Designing an antibody against a Streptomyces maltosyltransferase domain

The target is a Streptomyces protein containing an alpha-1,4-glucan:maltose-1-phosphate maltosyltransferase C-terminal domain. Its sequence here may represent a single domain.

Target: MRDLHFHHADKDEVIVYSKRSGSNTVLVVANLDPHHTQEATVSLDMPQLGLDWHESVPVCDLLTGETYHWGRANYVRLEPGRRPAHVFSVLRPSTPQIGGSPTT

Starting antibody Fv: VH: QVQLQESGPGLVKPSETLSLTCTVSGGSKDGYRASWIRQPPGKGLEWIGYIDSAGNTDYNPSLKSRVTISVDTAKNQFSLNLNSVTAADTAVYYCARAPPPPGGPGVATTALAVWGQGTPVTVSS VL: DIVMTQSPLSLPVTPGEPASMSCRSSQSPLTSNGNGFLDWYLQKPGQSPQLLIYLLDIRASGVSDRFSGSGSGTNFTLKISRVEAEDVGVYYCMQGAGTPYTFGPGTKVDIK

Folding the sequences together gives this model.
Amino acid sequence: MRDLHFHHADKDEVIVYSKRSGSNTVLVVANLDPHHTQEATVSLDMPQLGLDWHESVPVCDLLTGETYHWGRANYVRLEPGRRPAHVFSVLRPSTPQIGGSPTT
Amino acid sequence: QVQLQESGPGLVKPSETLSLTCTVSGGSKDGYRASWIRQPPGKGLEWIGYIDSAGNTDYNPSLKSRVTISVDTAKNQFSLNLNSVTAADTAVYYCARAPPPPGGPGVATTALAVWGQGTPVTVSS
Amino acid sequence: DIVMTQSPLSLPVTPGEPASMSCRSSQSPLTSNGNGFLDWYLQKPGQSPQLLIYLLDIRASGVSDRFSGSGSGTNFTLKISRVEAEDVGVYYCMQGAGTPYTFGPGTKVDIK
């Protein structure tokens, strides 16, 4: 749990955080307003995700299986009752390892 | 291809309401923020506020008590109402918009990529 | 509110030479370690503003590679590698990290 990190959203009711454990990174984006749809720009602290400021990486929505491309600034639309949150797995190219495979 | 055009009266009397409309052509209104910005004569730019596709607004606190921004999706328009105007509200008024995002979560910007031509408004008796 | 200032307020330039201007913010418009919501706009005489640079250092579509943006913390720079006559106008920086969005006072670029 020491790799829990909060990121920025430009709407007060939108919370963004990541948890990184080894090669596994999960990124949660949630609308905390139960009554109103929120559109927001999510700004990622890219180094805390192990990413460079100028790269874009695939993220997989673990709730839908859909893949999107994310960088340092990203759009979300979060509708209560339909899609109030995203839970993304951050997909990275594998690095060569001896004795194991990284998960991305 | 997206074009913005401001329209409205060029002269408004003090204490009355300034009403402007921005007409969007050549593009979709879904999933983007639309802003109003003003520029007093010979001065810099002041952001007034925005409305997003969900109908949420955010306003400059200096104007919040007097301003309403609204959208008419069927007409491809968004509007500015500024109540109780004074001579200090004399300016060129611009509408501007961030690019539409992709059809789901993804890389985007809030930068004001498209601007209207601006419409001058004078507040005078 | 984040107050933006710009320096110089007036910048006479010679075509073919480089130019540089600064923007300063009262609080960083960057997230914890440099993800910047810092834009640059050019307003040519008699025209609406146009976007040049967004997210600190990304050129907008159709903008010449003579323009580059940089900065960190509260200090930001716009550079023109070789000035052309069409670059005349007022250059505004803007922070978009939070509302209200705020512009600097502008740097007026004019041919000397």

The target site spans strands carrying Glu39, Thr41 and several aromatic residues, plus loops carrying Asp10, Lys11, Trp53 and Arg72. Antibody residues are labelled heavy or light and numbered sequentially along each chain; all others are the target's. Every structure and binding outcome here is computed rather than measured. Each mutant is built from and compared with the incumbent, the best design so far.

1. Problem: Heavy Arg33 salt-bridges Asp10, and heavy Pro105 nestles against Tyr68, Trp70, His86 and Phe88. Which way do lysine and alanine in their respective places push binding? Solution: Sharply downward, in the prediction. No reliable pose emerges, and neither replacement can be blamed individually.

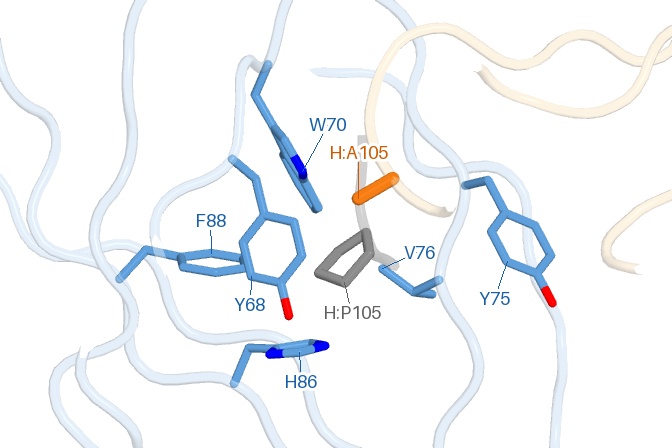
Alanine (orange) in place of heavy Pro105 (gray), with target residues including Tyr68, Trp70 and Phe88 (blue). Dashes in these pictures mark polar contacts in a single prediction; the discussion ignores those that don't recur across predictions.

2. Problem: Heavy Ser53 hydrogen-bonds to Glu39 through both backbone and side chain. Is the binder improved by histidine in its place? Solution: It appears not; predicted binding worsens. Histidine keeps the backbone bond but otherwise only leans on Glu39, suggesting that the small hydroxyl suits this carboxylate better.

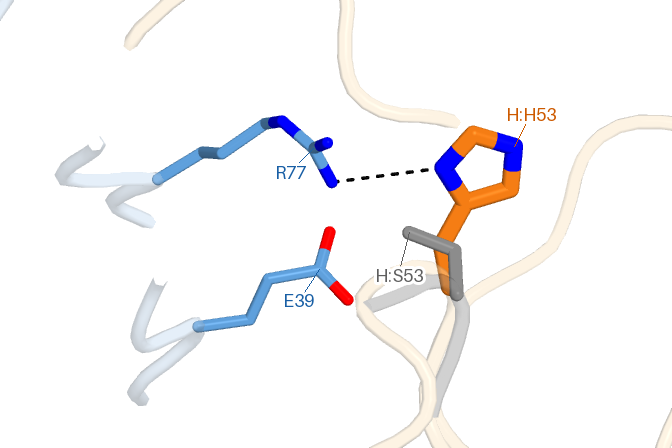
Histidine in place of heavy Ser53, beside target Glu39 and Arg77.

3. Problem: Heavy Ala108 touches Tyr75 and shares a backbone bond with Ala73; light Asn33 hydrogen-bonds to Asp45 and touches Pro47 and Trp53. Would you expect glycine and threonine in their respective places to help engagement? Solution: Yes, they are predicted to help, and this mutant becomes the incumbent. Glycine keeps only the backbone bond, while threonine rests against Asp45. These contacts do not explain the gain.

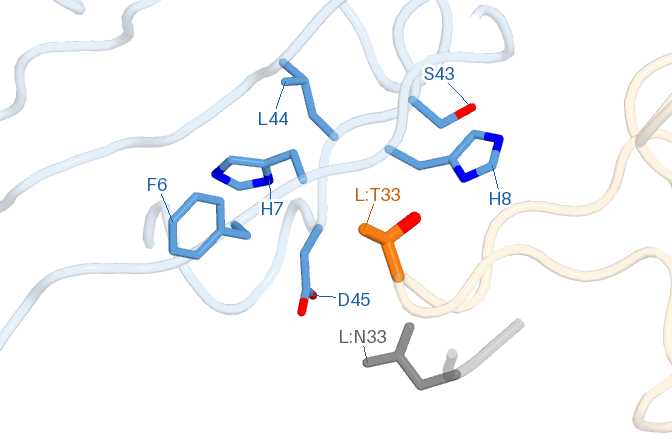
Threonine in place of light Asn33 near target Ser43 and Asp45, with the old binder overlaid on the new pose.

4. Problem: True or false: valine in place of heavy Pro105, amid the target's aromatic cluster, would cost binding. Solution: True, predicted binding falls steeply. Valine reaches Tyr68, Trp70 and His86 but misses Phe88. Proline's ring may matter both for fit and for shaping heavy CDR3.

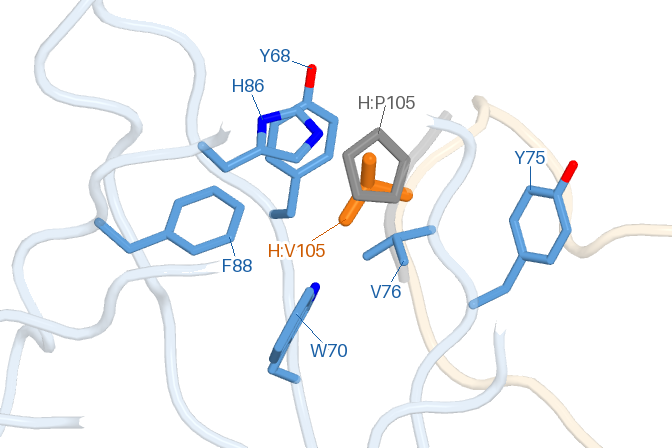
Valine in place of heavy Pro105, among target Tyr68, Trp70, His86 and Phe88.

5. Problem: Heavy Tyr50 only grazes Lys11. Is the interaction likely to be reinforced by arginine in its place? Solution: No, it is predicted to weaken. Arginine bonds to Asp10's carboxylate and backbone, but heavy Tyr32 trades its Thr41 hydrogen bonds and Glu39 packing for a backbone bond to Glu39. That disturbance probably outweighs the new salt bridge.

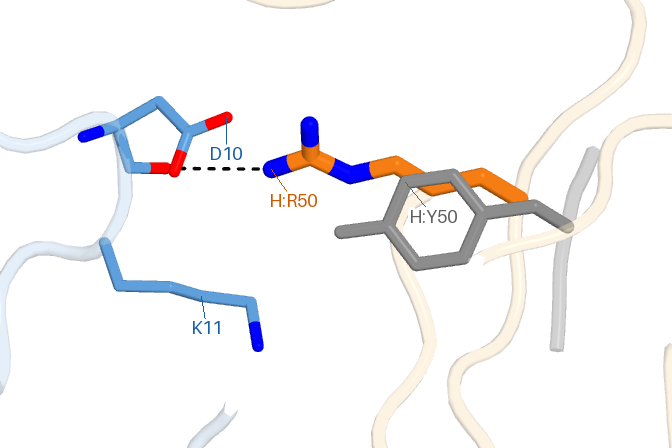
Arginine in place of heavy Tyr50, beside target Asp10 and Lys11.

6. Problem: Heavy Tyr32 touches Glu39, Ala40 and Tyr75 and hydrogen-bonds to Thr41. Light Asn35 contacts Trp53 and Arg72, and light Leu55 contacts Arg72 and Ala73. Do asparagine, serine and tryptophan in their respective places make a better or worse binder? Solution: A far worse one, as modelled. Without a trustworthy pose, lost aromatic packing and crowding by tryptophan are only guesses.

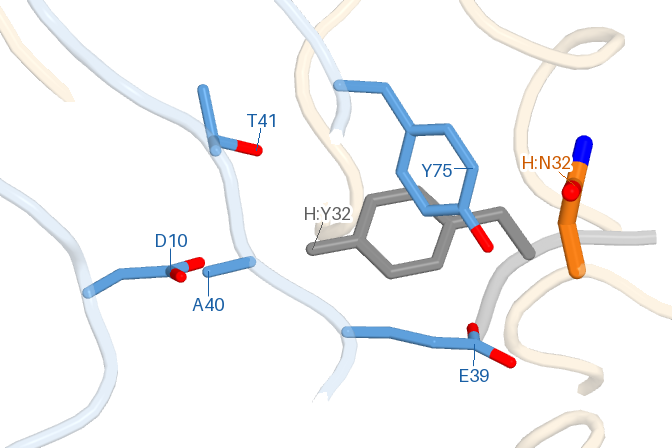
Asparagine in place of heavy Tyr32, near target Glu39, Thr41 and Tyr75.

7. Problem: In which direction does leucine in place of heavy Pro105, against the aromatic cluster, push binding? Solution: Downward, the prediction says. Leucine keeps Tyr68, His86 and Phe88 and swaps Trp70 for Val76, while heavy Tyr32 loses its Glu39 packing. Longer reach may explain why leucine suffers less than valine, though neither constrains the backbone as proline does.

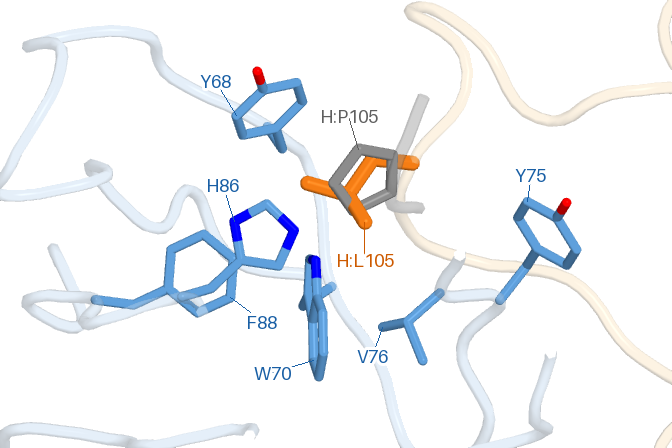
Leucine in place of heavy Pro105, among target Tyr68, Val76, His86 and Phe88.

8. Problem: Light Asn35 lies against Trp53 and Arg72, hydrogen-bonding to the latter's backbone. Is the binder improved by valine in its place? Solution: It appears so; predicted binding rises, making this the incumbent. Valine gives up the bond but touches Ser43, Trp53 and Arg72. Light Thr31 and Thr33 now also meet Ser43, and light Phe37 meets Ala73, although heavy Pro105 loses Trp70. A compact nonpolar side chain seems to seat light CDR1 better.

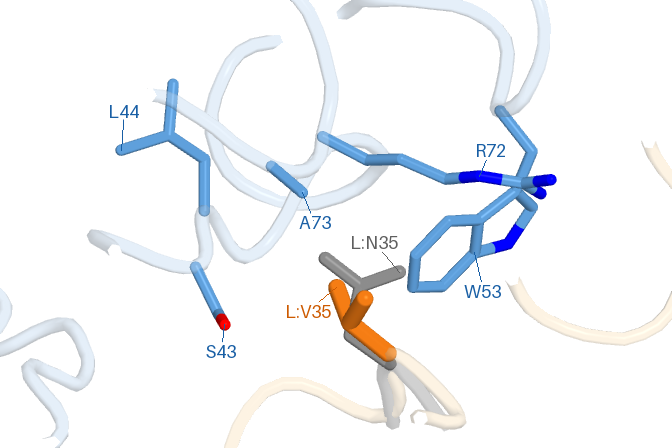
Valine in place of light Asn35, beside target Ser43, Trp53 and Arg72.

9. Problem: Heavy Asp52 salt-bridges Lys11 but sits near the similarly charged Glu39. Would you expect valine in its place to help engagement? Solution: No, it is predicted to hinder it badly. Valine presses against Glu39, and new hydrogen bonds from heavy Tyr50 to Lys11 and heavy Ala54 to Glu39 do not compensate. A greasy, branched group probably fits poorly between these charges.

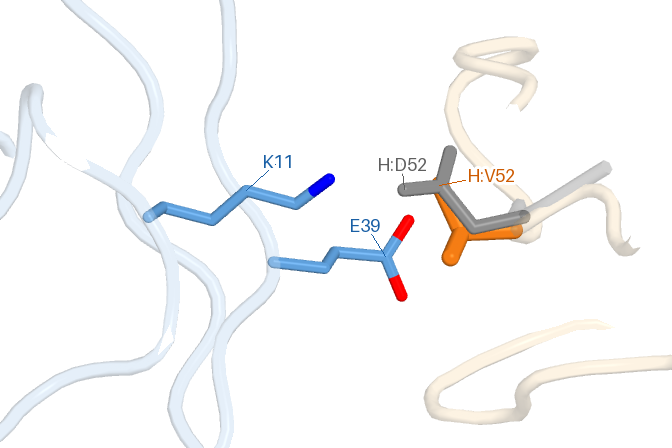
Valine in place of heavy Asp52, beside target Lys11 and Glu39.

10. Problem: Heavy Val107 touches Trp70 and bonds through its backbone to His69 and Asn74. Heavy Thr110 skims Asp10 and Thr41, and light Ile58 rests on Arg72. True or false: isoleucine, asparagine and glutamate in their respective places would cost binding. Solution: False; predicted binding improves, and this mutant becomes the incumbent. Isoleucine drops the Asn74 bond but covers His69, Trp70 and Gly71, asparagine hydrogen-bonds to Asp10 and Thr41, and glutamate salt-bridges Arg72. Heavy Pro105 regains Trp70. Each replacement could contribute, but none is tested alone.

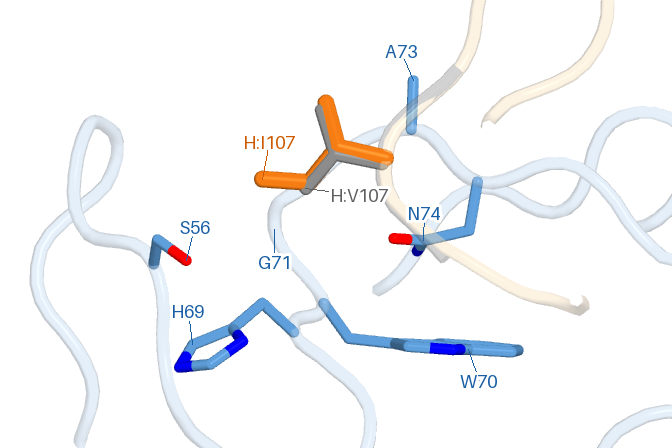
Isoleucine in place of heavy Val107, near target His69, Trp70 and Gly71.

11. Problem: Heavy Thr109 just brushes Thr41. Is the interaction likely to be reinforced by glycine in its place? Solution: No, it is predicted to stay much the same, and the incumbent remains. Glycine also brushes Thr41, so this side chain seems dispensable. Heavy Pro105 loses Trp70 and Phe88, hinting that proline's value goes beyond those contacts.

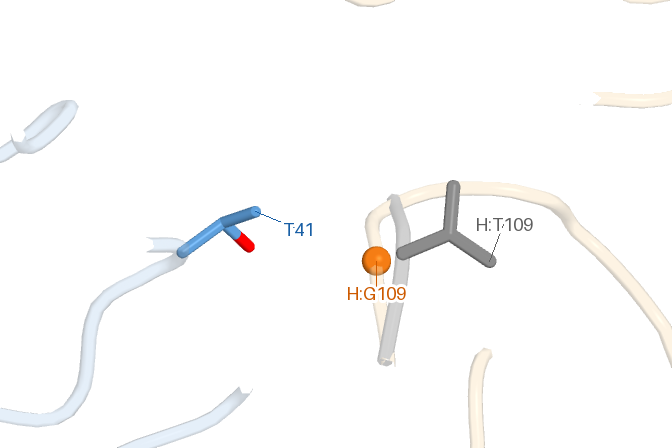
Glycine in place of heavy Thr109, beside target Thr41.

12. Problem: Heavy Ile107 covers His69, Trp70 and Gly71. Does histidine in its place make a better or worse binder? Solution: Neither; predicted binding is comparable, so isoleucine stays. Histidine retains the His69 and Trp70 contacts and hydrogen-bonds to Ser56 and Gly71's backbone. These bonds may merely repay the cost of burying a polar ring.

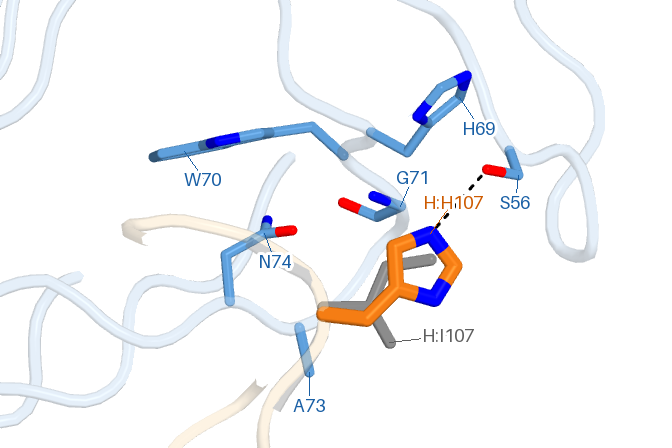
Histidine in place of heavy Ile107, near target Ser56, His69, Trp70 and Gly71.

13. Problem: Light Ser32 scarcely reaches His8, while light Leu55 lies against Arg72 and Ala73. Which way do glutamate and alanine in their respective places push binding? Solution: Downward, as computed. Glutamate finds no lasting partner, and alanine keeps only a backbone bond to Arg72. Light Thr33 loses Ser43 and light Phe37 loses Ala73. Looser packing is a plausible cause, though either replacement could be responsible.

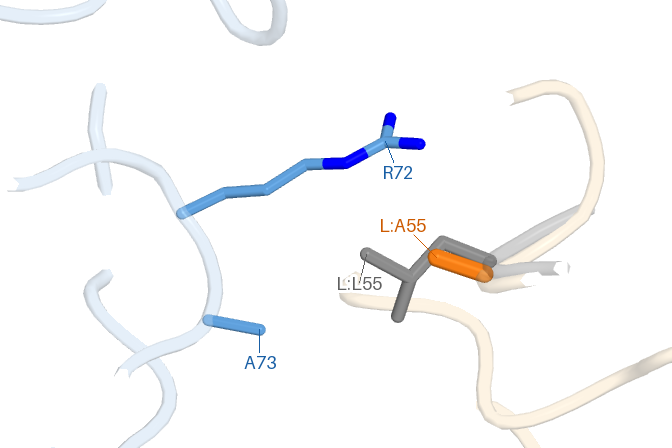
Alanine in place of light Leu55, beside target Arg72 and Ala73.

14. Problem: Heavy Asp52 pairs with Lys11, and light Phe37 covers Thr41, Ser43 and Ala73. Is the binder improved by serine and methionine in their respective places? Solution: It appears not; predicted binding hardly changes, and the incumbent stands. Methionine makes only glancing contact, but serine, heavy Ala54 and heavy Asn56 all form hydrogen bonds with Glu39. Those bonds and reduced charge repulsion may offset the lost salt bridge and packing.

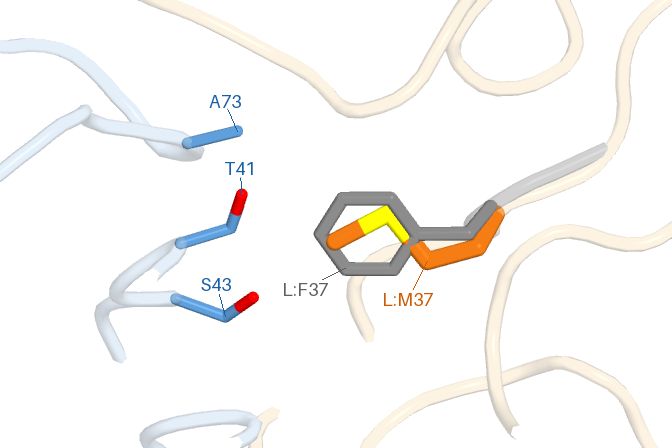
Methionine in place of light Phe37, near target Thr41, Ser43 and Ala73.

The best design is mutant 10, predicted to bind far better than the start, with a confidently modelled interface. It carries heavy Ile107, Gly108 and Asn110 with light Thr33, Val35 and Glu58.

Final design: VH: QVQLQESGPGLVKPSETLSLTCTVSGGSKDGYRASWIRQPPGKGLEWIGYIDSAGNTDYNPSLKSRVTISVDTAKNQFSLNLNSVTAADTAVYYCARAPPPPGGPGIGTNALAVWGQGTPVTVSS VL: DIVMTQSPLSLPVTPGEPASMSCRSSQSPLTSTGVGFLDWYLQKPGQSPQLLIYLLDERASGVSDRFSGSGSGTNFTLKISRVEAEDVGVYYCMQGAGTPYTFGPGTKVDIK

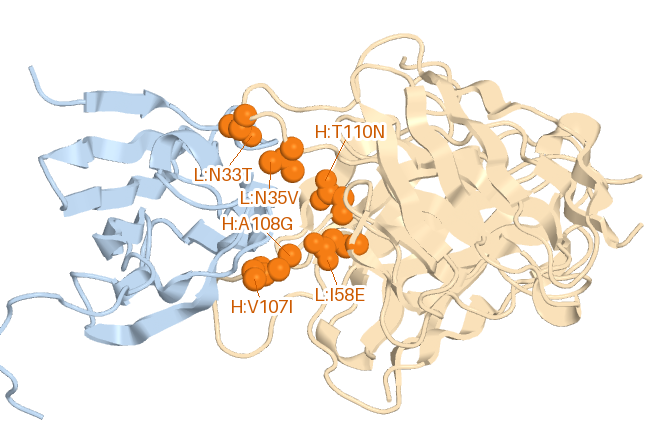
The final complex, with the target pale blue, the binder pale orange and side chains that differ from the start as orange spheres.

What does this target want? In heavy CDR3, the predictions favor proline at 105 against the aromatic cluster, followed by backbone bonds from positions 106 to 108 to Tyr75, His69 and Ala73. Heavy 107 accepts isoleucine or histidine. Around Asp10, Lys11, Glu39 and Thr41, they favor polar partners: heavy Tyr32, Arg33, Ser53 and Asn110, with a small polar residue at heavy 52. On the light chain, they favor compact Thr33, nonpolar Val35 by Trp53, and Leu55 with acidic Asp57 and Glu58 around Arg72. Several of these preferences rest only on modelled contacts or combined replacements.

The predictions argue against replacing heavy Pro105, putting valine at heavy 52 or histidine at heavy 53, and adding a salt bridge that unsettles heavy Tyr32.